Recognition of a bacterial PIN domain nuclease by a helical minibinder

The target was a PIN domain nuclease from bacteria, and the starting design was a minibinder of 80 residues. All structures and changes in binding described here were computed, and none was measured.

Target sequence: MSGINSDKERYFVDTNIWLYSFIETQDREKTSIAKSIVQQKLITLSTQIINEICINLIKKIQFPEQDIPELIESFYDKYSILEINKEILLRASELRIRYIFSFWDSLVVASALYSDADILYSEDMQHSFMVENKIKIVNPFK

Starting binder sequence: MTRRERAIKRIRRLFKRLKDGNEDKEIIIKQILVILIFYDKEEIKELAKVFKKELAEYYDEFLEIIYSNNDIFLLIIEEQ

The predicted pose of the binder on its target:
């Protein structure tokens, strides 16, 4: 079923949001919010973020190594996956020079811009910060 | 092995571990919930049919997980 005009907003979702959706914490409100986010339409994440999710699930909940390949397949089946390329790497470097981002945050922001996302959901970056007048960083827990 | 057959084998292994009781129950439930997050409402319904038909020995555990985490899965239902 195609979306209506109000459903055209595109989202890029950073690692910690995914982890809240997968790993129930003492703060069930954050888990509920994170789960509602990843069920929205037009969700993108990068291969960098998939790798970060995998290592965190293995470390934090002993997710079975033999099940990692099917987890990756599930991401590719359900979401838009951005594969990191040279253009993204060069843009990340530019953003790091221009803004006060950590190295990995610069890569997340560059990826979100490359995917033409309207919103970047992230707990660890400045809430409501507009990058390049193109993408708004949103901490969904604030 | 088909993708469906791999999925059923994975699910059977996880629920067998849960039912056996030899491991930390909360950890296994968290592992199962990671897999289930990729299922929408209709897919959960189809999975329930698979449990009744092919994984009947784990059906009670499946229902317990779904109903114990109902607030999480209600968000999926409301998107219909």

The binder met the target mainly through its first two helices. Helix 1 laid a row of arginines along an acidic stretch, forming salt bridges from Arg3 to target Glu73 and Asp77, from Arg6 and Arg10 to Glu70, and from Arg13 to Asp67. Arg13 also hydrogen-bonded to target Gln66.

Helix 2 covered a largely nonpolar patch. Its Val34 rested against target Phe22, Leu57 and Phe63, its Ile35 against Phe63, and its Phe38 among Phe22, Leu71, Ser74, Phe75 and Tyr79. Binder Lys30 lay along target Ile61, while binder Gln31 hydrogen-bonded to the backbone of Ile61 and Gln62. At the margin, binder Ile37 and Ile72 touched target Lys35, and binder Asp71 paired with target Arg28.

Substitutions were made in the binder, and each mutant was compared with its parent, the best design up to that point.

1. In the I28V mutant, the binder's predicted hold on the target was weaker. Neither isoleucine nor valine at this helix 2 position made a lasting contact with the target, although binder Arg13 stopped resting against target Gln66. The contacts offered no clear explanation, and Ile28 was retained.

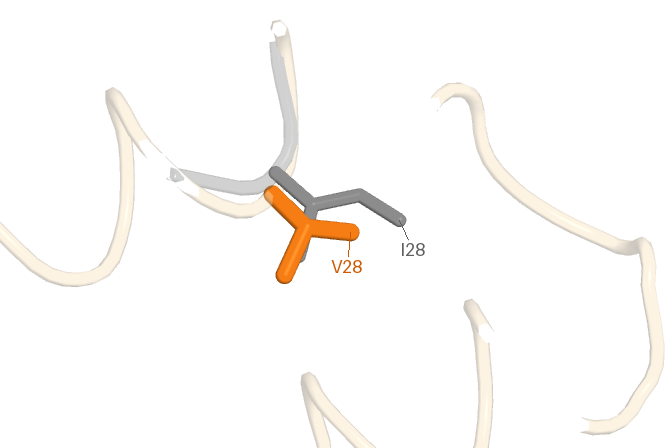
The I28V site, with no target residue near enough to draw; in the close-ups the old side chain is gray, the new one orange and the target's residues blue. Here and below, any dashes link polar atoms that lie close in one sampled model; a bond that most other predictions lack is treated as absent in the text.

2. Under the I35A substitution, interaction with the target was predicted to be disfavoured. Ile35 had leaned on the ring of target Phe63, whereas alanine made no persistent contact. The arginines of helix 1 rearranged, gaining some salt bridges and losing other contacts. The likeliest cost was the loss of nonpolar cover over Phe63, and the parent stood.

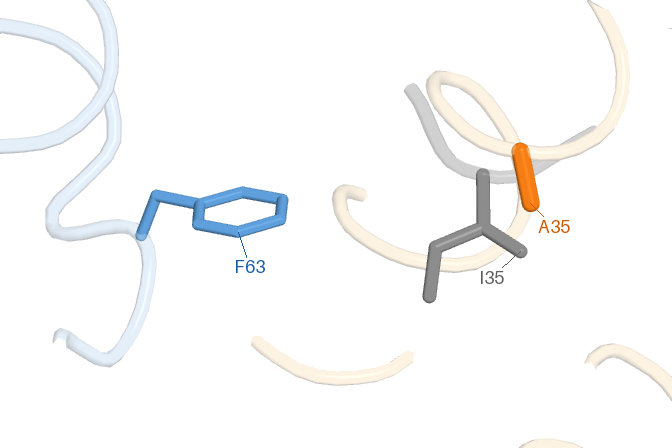
I35A beside target Phe63.

3. The computed effect of K30S with D71P on binding was negative. Serine still touched target Ile61, as lysine had, but proline in helix 5 gave up the salt bridge to target Arg28. Binder Ile27 gained contact with target Gln62, while Ile35 lost Phe63. Proline lacks a backbone amide hydrogen and may also have disturbed its helix, though the two substitutions could not be judged separately. Neither was kept.

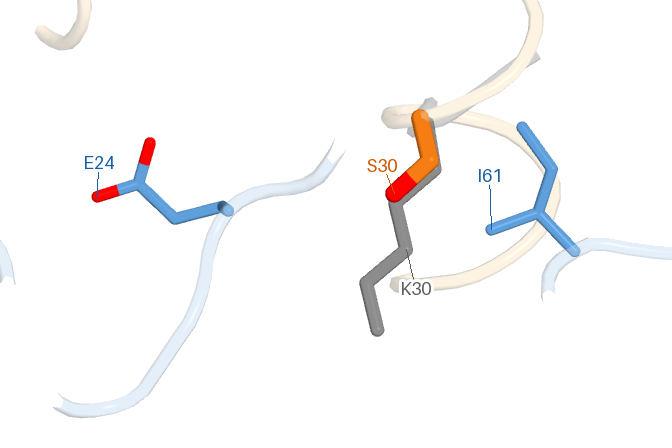
K30S with target Glu24 and Ile61.

4. With K30M and D71P together, the modelled hold on the target was weaker. Methionine maintained the contact with target Ile61, but the bridge to target Arg28 and the contact of binder Ile35 with Phe63 again disappeared. The same result with such different residues at position 30 cast suspicion on the shared proline, without proving it responsible. This pair was also set aside.

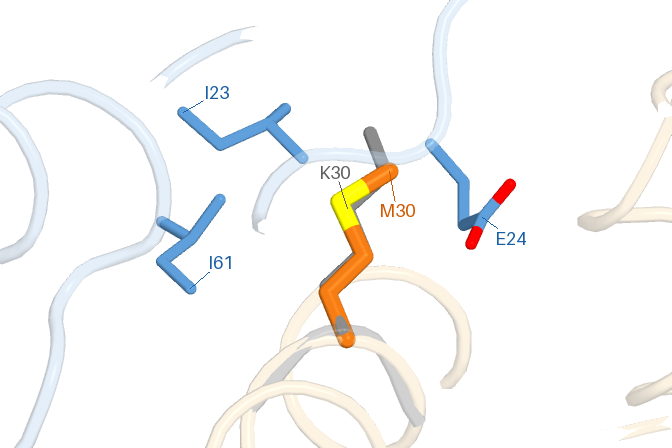
K30M with target Ile23, Glu24 and Ile61.

5. Under Q31K and I37W, interaction was predicted to be strongly disfavoured. The mutant could not be placed reliably on the target, so its contacts were unknown. Lysine lacks the amide with which Gln31 had bound the target backbone, and tryptophan needs far more room than Ile37 had occupied beside target Phe22 and Lys35. Either could have been responsible, and both were dropped.

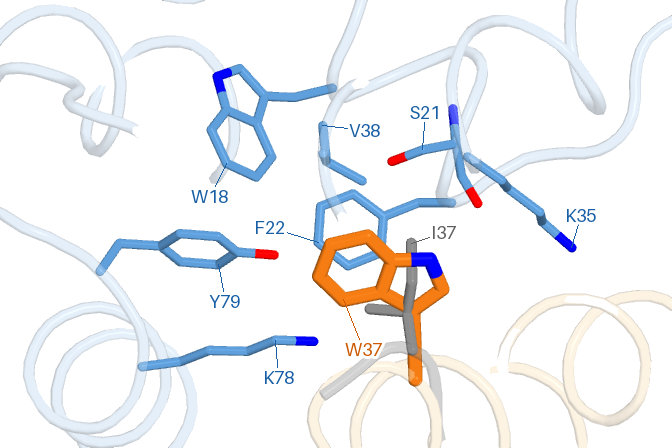
I37W among target residues including Trp18, Phe22, Lys35 and Tyr79.

6. The predicted effect of V34W with I72W was strongly negative, and no dependable binding arrangement emerged. Val34 had sat amid target Phe22, Leu57 and Phe63, where an indole ring would plausibly hold the two surfaces apart. Added bulk at binder position 72, beside target Lys35, may also have contributed. The parent was unchanged.

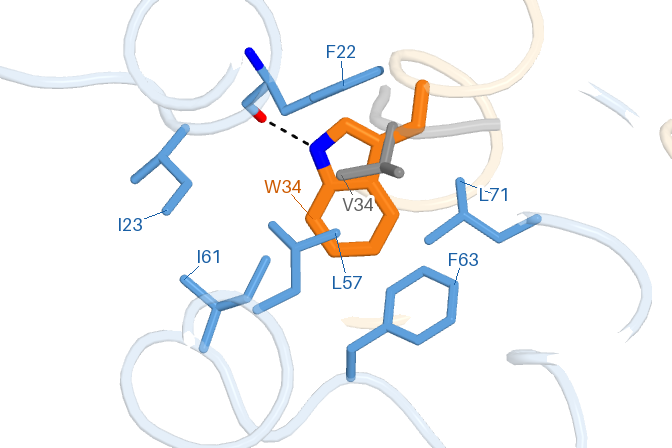
V34W among target residues including Phe22, Leu57, Ile61 and Phe63.

7. In the I37S mutant, the predicted hold on the target was stronger. Serine, in helix 2, kept the contact with target Phe22 and gave up the one with Lys35, while the hydrogen bond from its backbone switched from target Gln39 to Lys78. A small polar residue may have suited this lysine-flanked edge better than a branched hydrocarbon, allowing the helix to settle differently. This mutant became the parent.

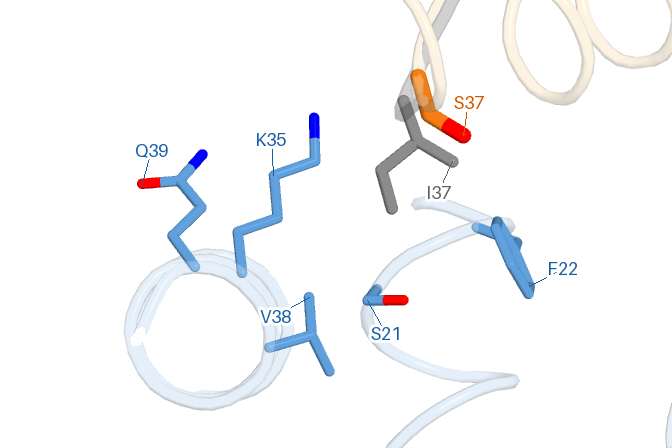
I37S with target Ser21, Phe22, Lys35, Val38 and Gln39.

8. Under R3Y and I35V, interaction was expected to be disfavoured. In the new parent, Arg3 had bridged target Glu70 and Asp77, whereas the uncharged tyrosine found no regular partner. Binder Arg6 and Lys9 took up those carboxylates, and the backbone bond from Ser37 to target Lys78 was lost. Valine still reached target Phe63, with one carbon fewer. Lost charge and reduced nonpolar surface were both plausible costs, and neither substitution was kept.

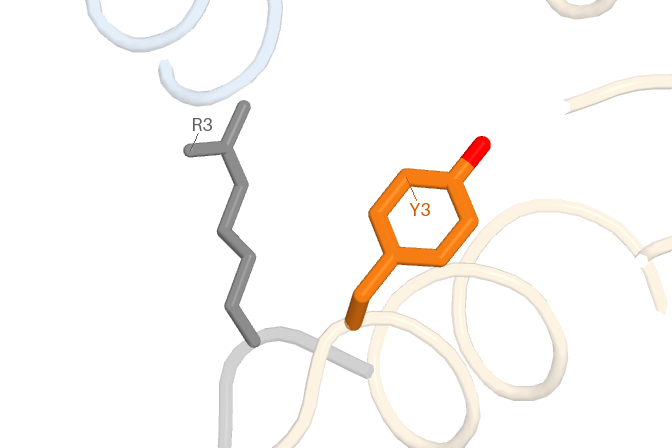
R3Y, with the old binder laid onto the new pose and no target residue near enough to draw.

9. The computed effect of V34M on binding was strongly negative. With this substitution alone, the binder no longer had a well-defined position on the target. Methionine is nonpolar and flexible, but it is longer than valine, which suggested that the space against target Phe22, Leu57 and Phe63 demanded a particular size and shape. Val34 stayed.

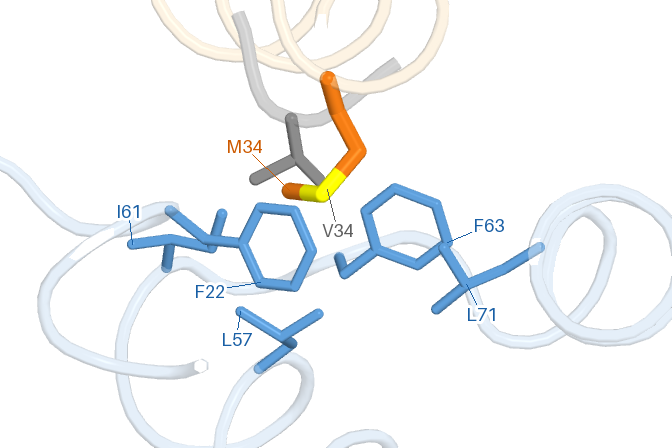
V34M with target Phe22, Leu57, Ile61, Phe63 and Leu71.

10. With V34L and F38V, the predicted hold was much weaker, and the complex could not be modelled with confidence. Leucine lengthened the side chain at position 34, while valine removed the ring that had lain among target Phe22, Leu71, Phe75 and Tyr79. The pair may have crowded one site and left a cavity at the next, but their shares could not be separated. Both were discarded.

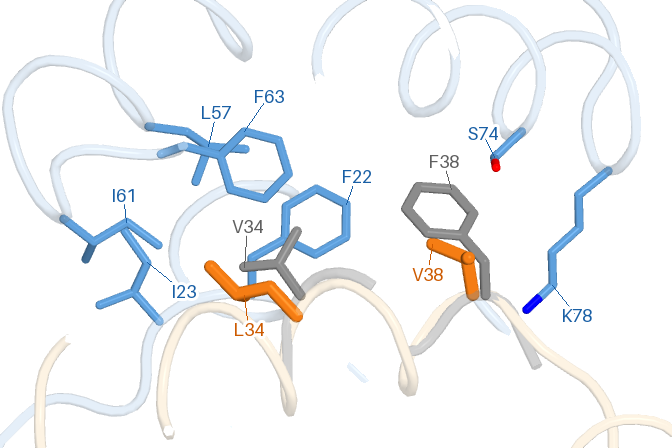
F38V and V34L laid onto the parent's pose, with target residues including Phe22, Leu57, Phe63 and Ser74.

11. Under R3S and Q31F, interaction was predicted to be disfavoured. Ser3 exchanged the arginine's salt bridges for a hydrogen bond to the backbone of target Asp77. Phe31 lay against target Phe63, Asp67, Glu70 and Leu71, but its ring could not replace the glutamine's hydrogen bonds to the backbone of Ile61 and Gln62. The binder shifted, and its Arg13 let go of target Gln66. The new packing apparently failed to repay the lost polar contacts, and the parent stood.

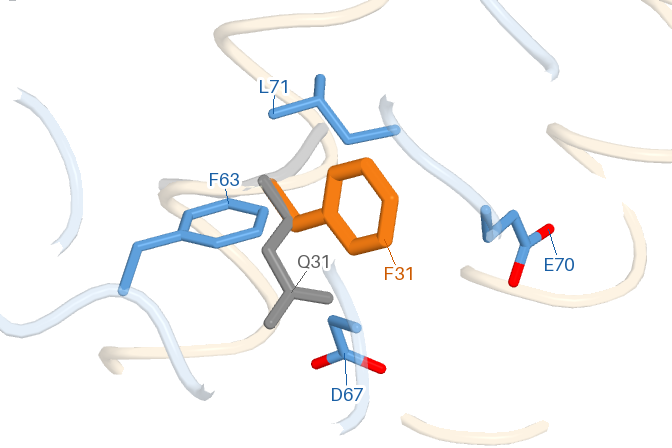
Q31F with target Phe63, Asp67, Glu70 and Leu71, the old binder laid onto the new pose.

12. The predicted effect of F38W was strongly negative, leaving no trustworthy model of the complex. Phe38 had been surrounded by target Phe22, Leu71, Ser74, Phe75 and Tyr79. Tryptophan preserved aromatic character but added a second ring and a polar NH group, which this pocket probably could not accommodate. Phenylalanine was retained.

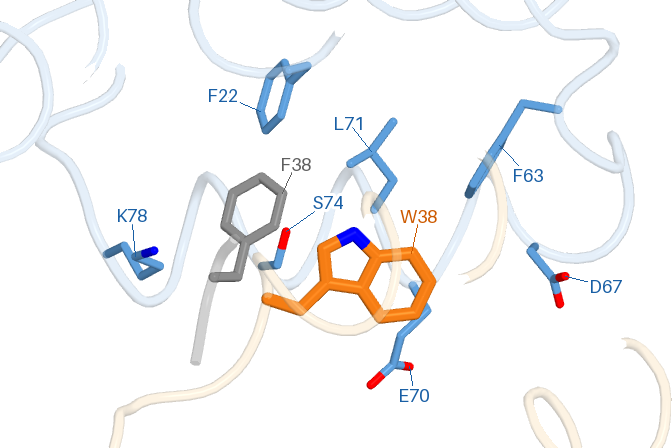
F38W among target residues including Phe22, Phe63, Leu71 and Ser74.

13. In the mutant carrying R10T and K30Q, the modelled hold on the target was stronger. In the parent, Arg10 had lain against target Asp67 and Glu70 without a salt bridge. Threonine kept both contacts and added a hydrogen bond to Asp67, while Gln30 preserved the contact with target Ile61. Binder Arg3 and Arg6 gained contacts with target Glu73 and with Pro69 and Glu70 respectively, although Val34 lost Leu57. The shorter residue may have let helix 1 lie closer, but neither substitution was tested alone. Both passed into the new parent.

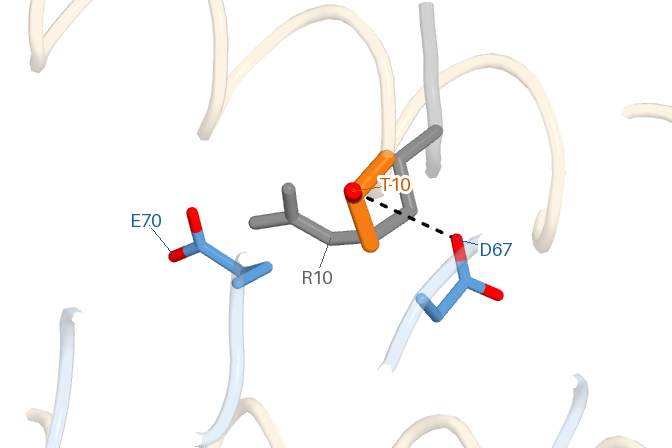
R10T with target Asp67 and Glu70.

14. Under L14F and Q31N, interaction was predicted to be strongly disfavoured. Leu14, in helix 1, had only grazed target Pro64 and Asp67, whereas phenylalanine rested against both and against Phe63. Asn31 still touched Phe63 but made no hydrogen bonds to the backbone of target Ile61 and Gln62, presumably because its amide was one methylene short. That loss was a plausible cause, though crowding by the new ring could not be excluded. Neither was kept.

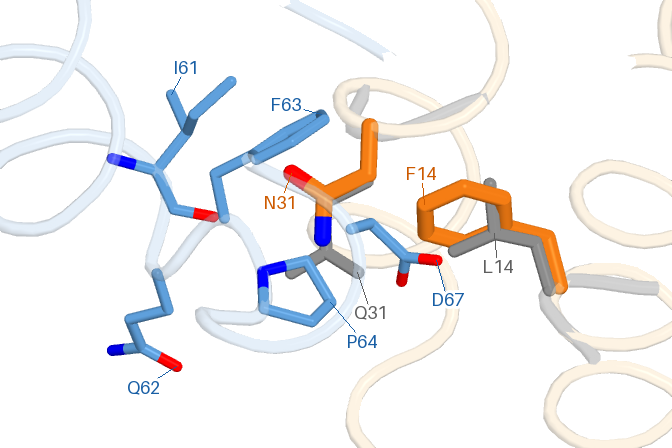
Q31N and L14F with target Ile61, Gln62, Phe63, Pro64 and Asp67.

15. The computed effect of I35T on binding was strongly negative. Threonine only brushed target Phe63, and binder Arg6 lost its packing against target Pro69, Glu70 and Glu73. Like alanine and valine before it, threonine offered less nonpolar surface than isoleucine. It also brought a hydroxyl, costly to bury without a partner, which may explain the larger penalty. Ile35 remained.

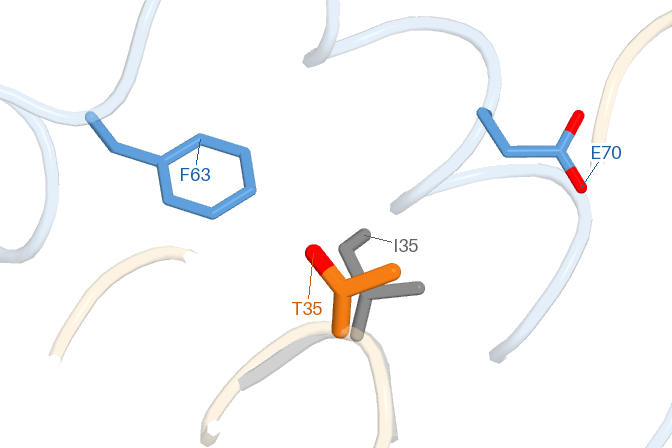
I35T with target Phe63 and Glu70.

16. In the R3P mutant, the predicted hold was weaker. Arg3 had formed salt bridges with target Glu70 and Asp77 and a hydrogen bond with Ser74, and proline replaced none of these. Binder Arg6 took over the carboxylates, but Thr10 lost its hydrogen bond to target Asp67. Together with the tyrosine and serine mutants, this suggested that a neighbouring arginine could not fully stand in for Arg3, which was retained.

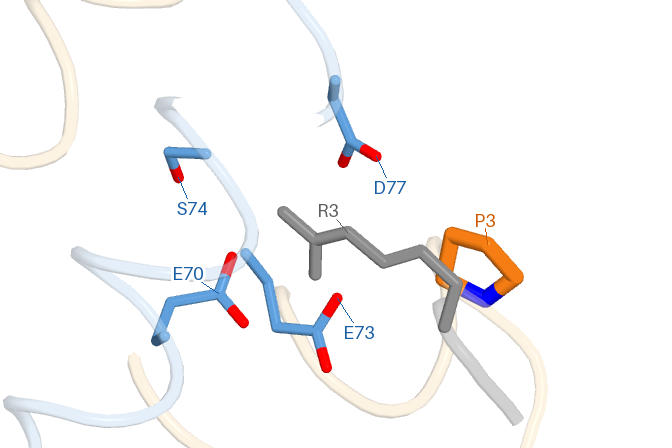
R3P with target Glu70, Glu73, Ser74 and Asp77.

17. Under the D24S substitution, interaction was predicted to be essentially unaffected. The position lay in a binder loop, and neither residue had a lasting contact with the target, so removing the charge apparently mattered little. The parent kept Asp24.

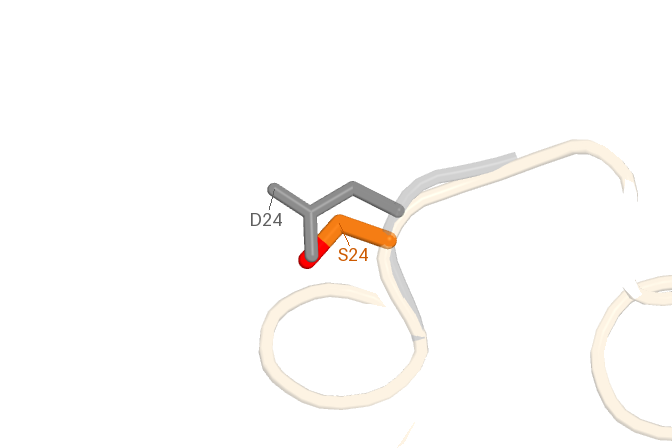
The D24S site, with no target residue near enough to draw.

18. The predicted effect of R13M on binding was negative. Arg13 had rested against target Gln66 and formed a salt bridge with Asp67, whereas methionine, long but uncharged, held neither. Binder Thr10 also lost its bond to Asp67, and Arg6 its packing against target Pro69 and Glu70. Arg13 thus appeared to help seat the rest of helix 1, and it was kept.

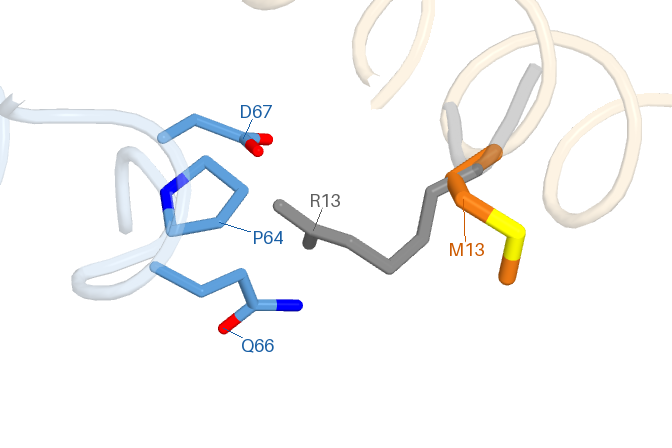
R13M with target Pro64, Gln66 and Asp67.

The best design overall was mutant 13, which carried R10T, K30Q and I37S. Its predicted binding was far better than that of the starting design, and its interface was modelled with confidence.

Final binder sequence: MTRRERAIKTIRRLFKRLKDGNEDKEIIIQQILVILSFYDKEEIKELAKVFKKELAEYYDEFLEIIYSNNDIFLLIIEEQ

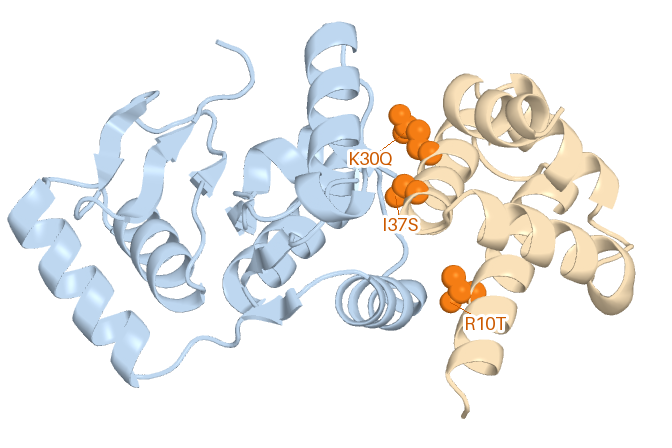
The final complex, with the target pale blue, the binder pale orange and the side chains that differ from the start as orange spheres.

On the target's nonpolar patch, the predictions favoured a close fit from helix 2: a compact valine at binder position 34 against target Phe22 and Phe63, isoleucine at 35 over Phe63, and phenylalanine at 38 among Phe22, Leu71, Phe75 and Tyr79. They disfavoured longer side chains at 34, smaller or polar ones at 35, and tryptophan at 38. Glutamine at 31 appeared to have the reach and chemistry to bind the backbone of target Ile61 and Gln62, although it was never replaced on its own. At the edge of the patch, serine was preferred to isoleucine at 37.

Along the target's acidic helix, the predictions favoured arginine at binder positions 3 and 13, paired with Glu70 and Asp77 at one end and Asp67 at the other, with Arg6 bridging to Glu73 between them. Positive charge was not needed everywhere, since threonine at 10, hydrogen-bonded to target Asp67, was favoured in combination with glutamine at 30. Binder Asp71, finally paired with target Lys35, seemed best left in place, as both mutants with proline there were predicted to bind less well.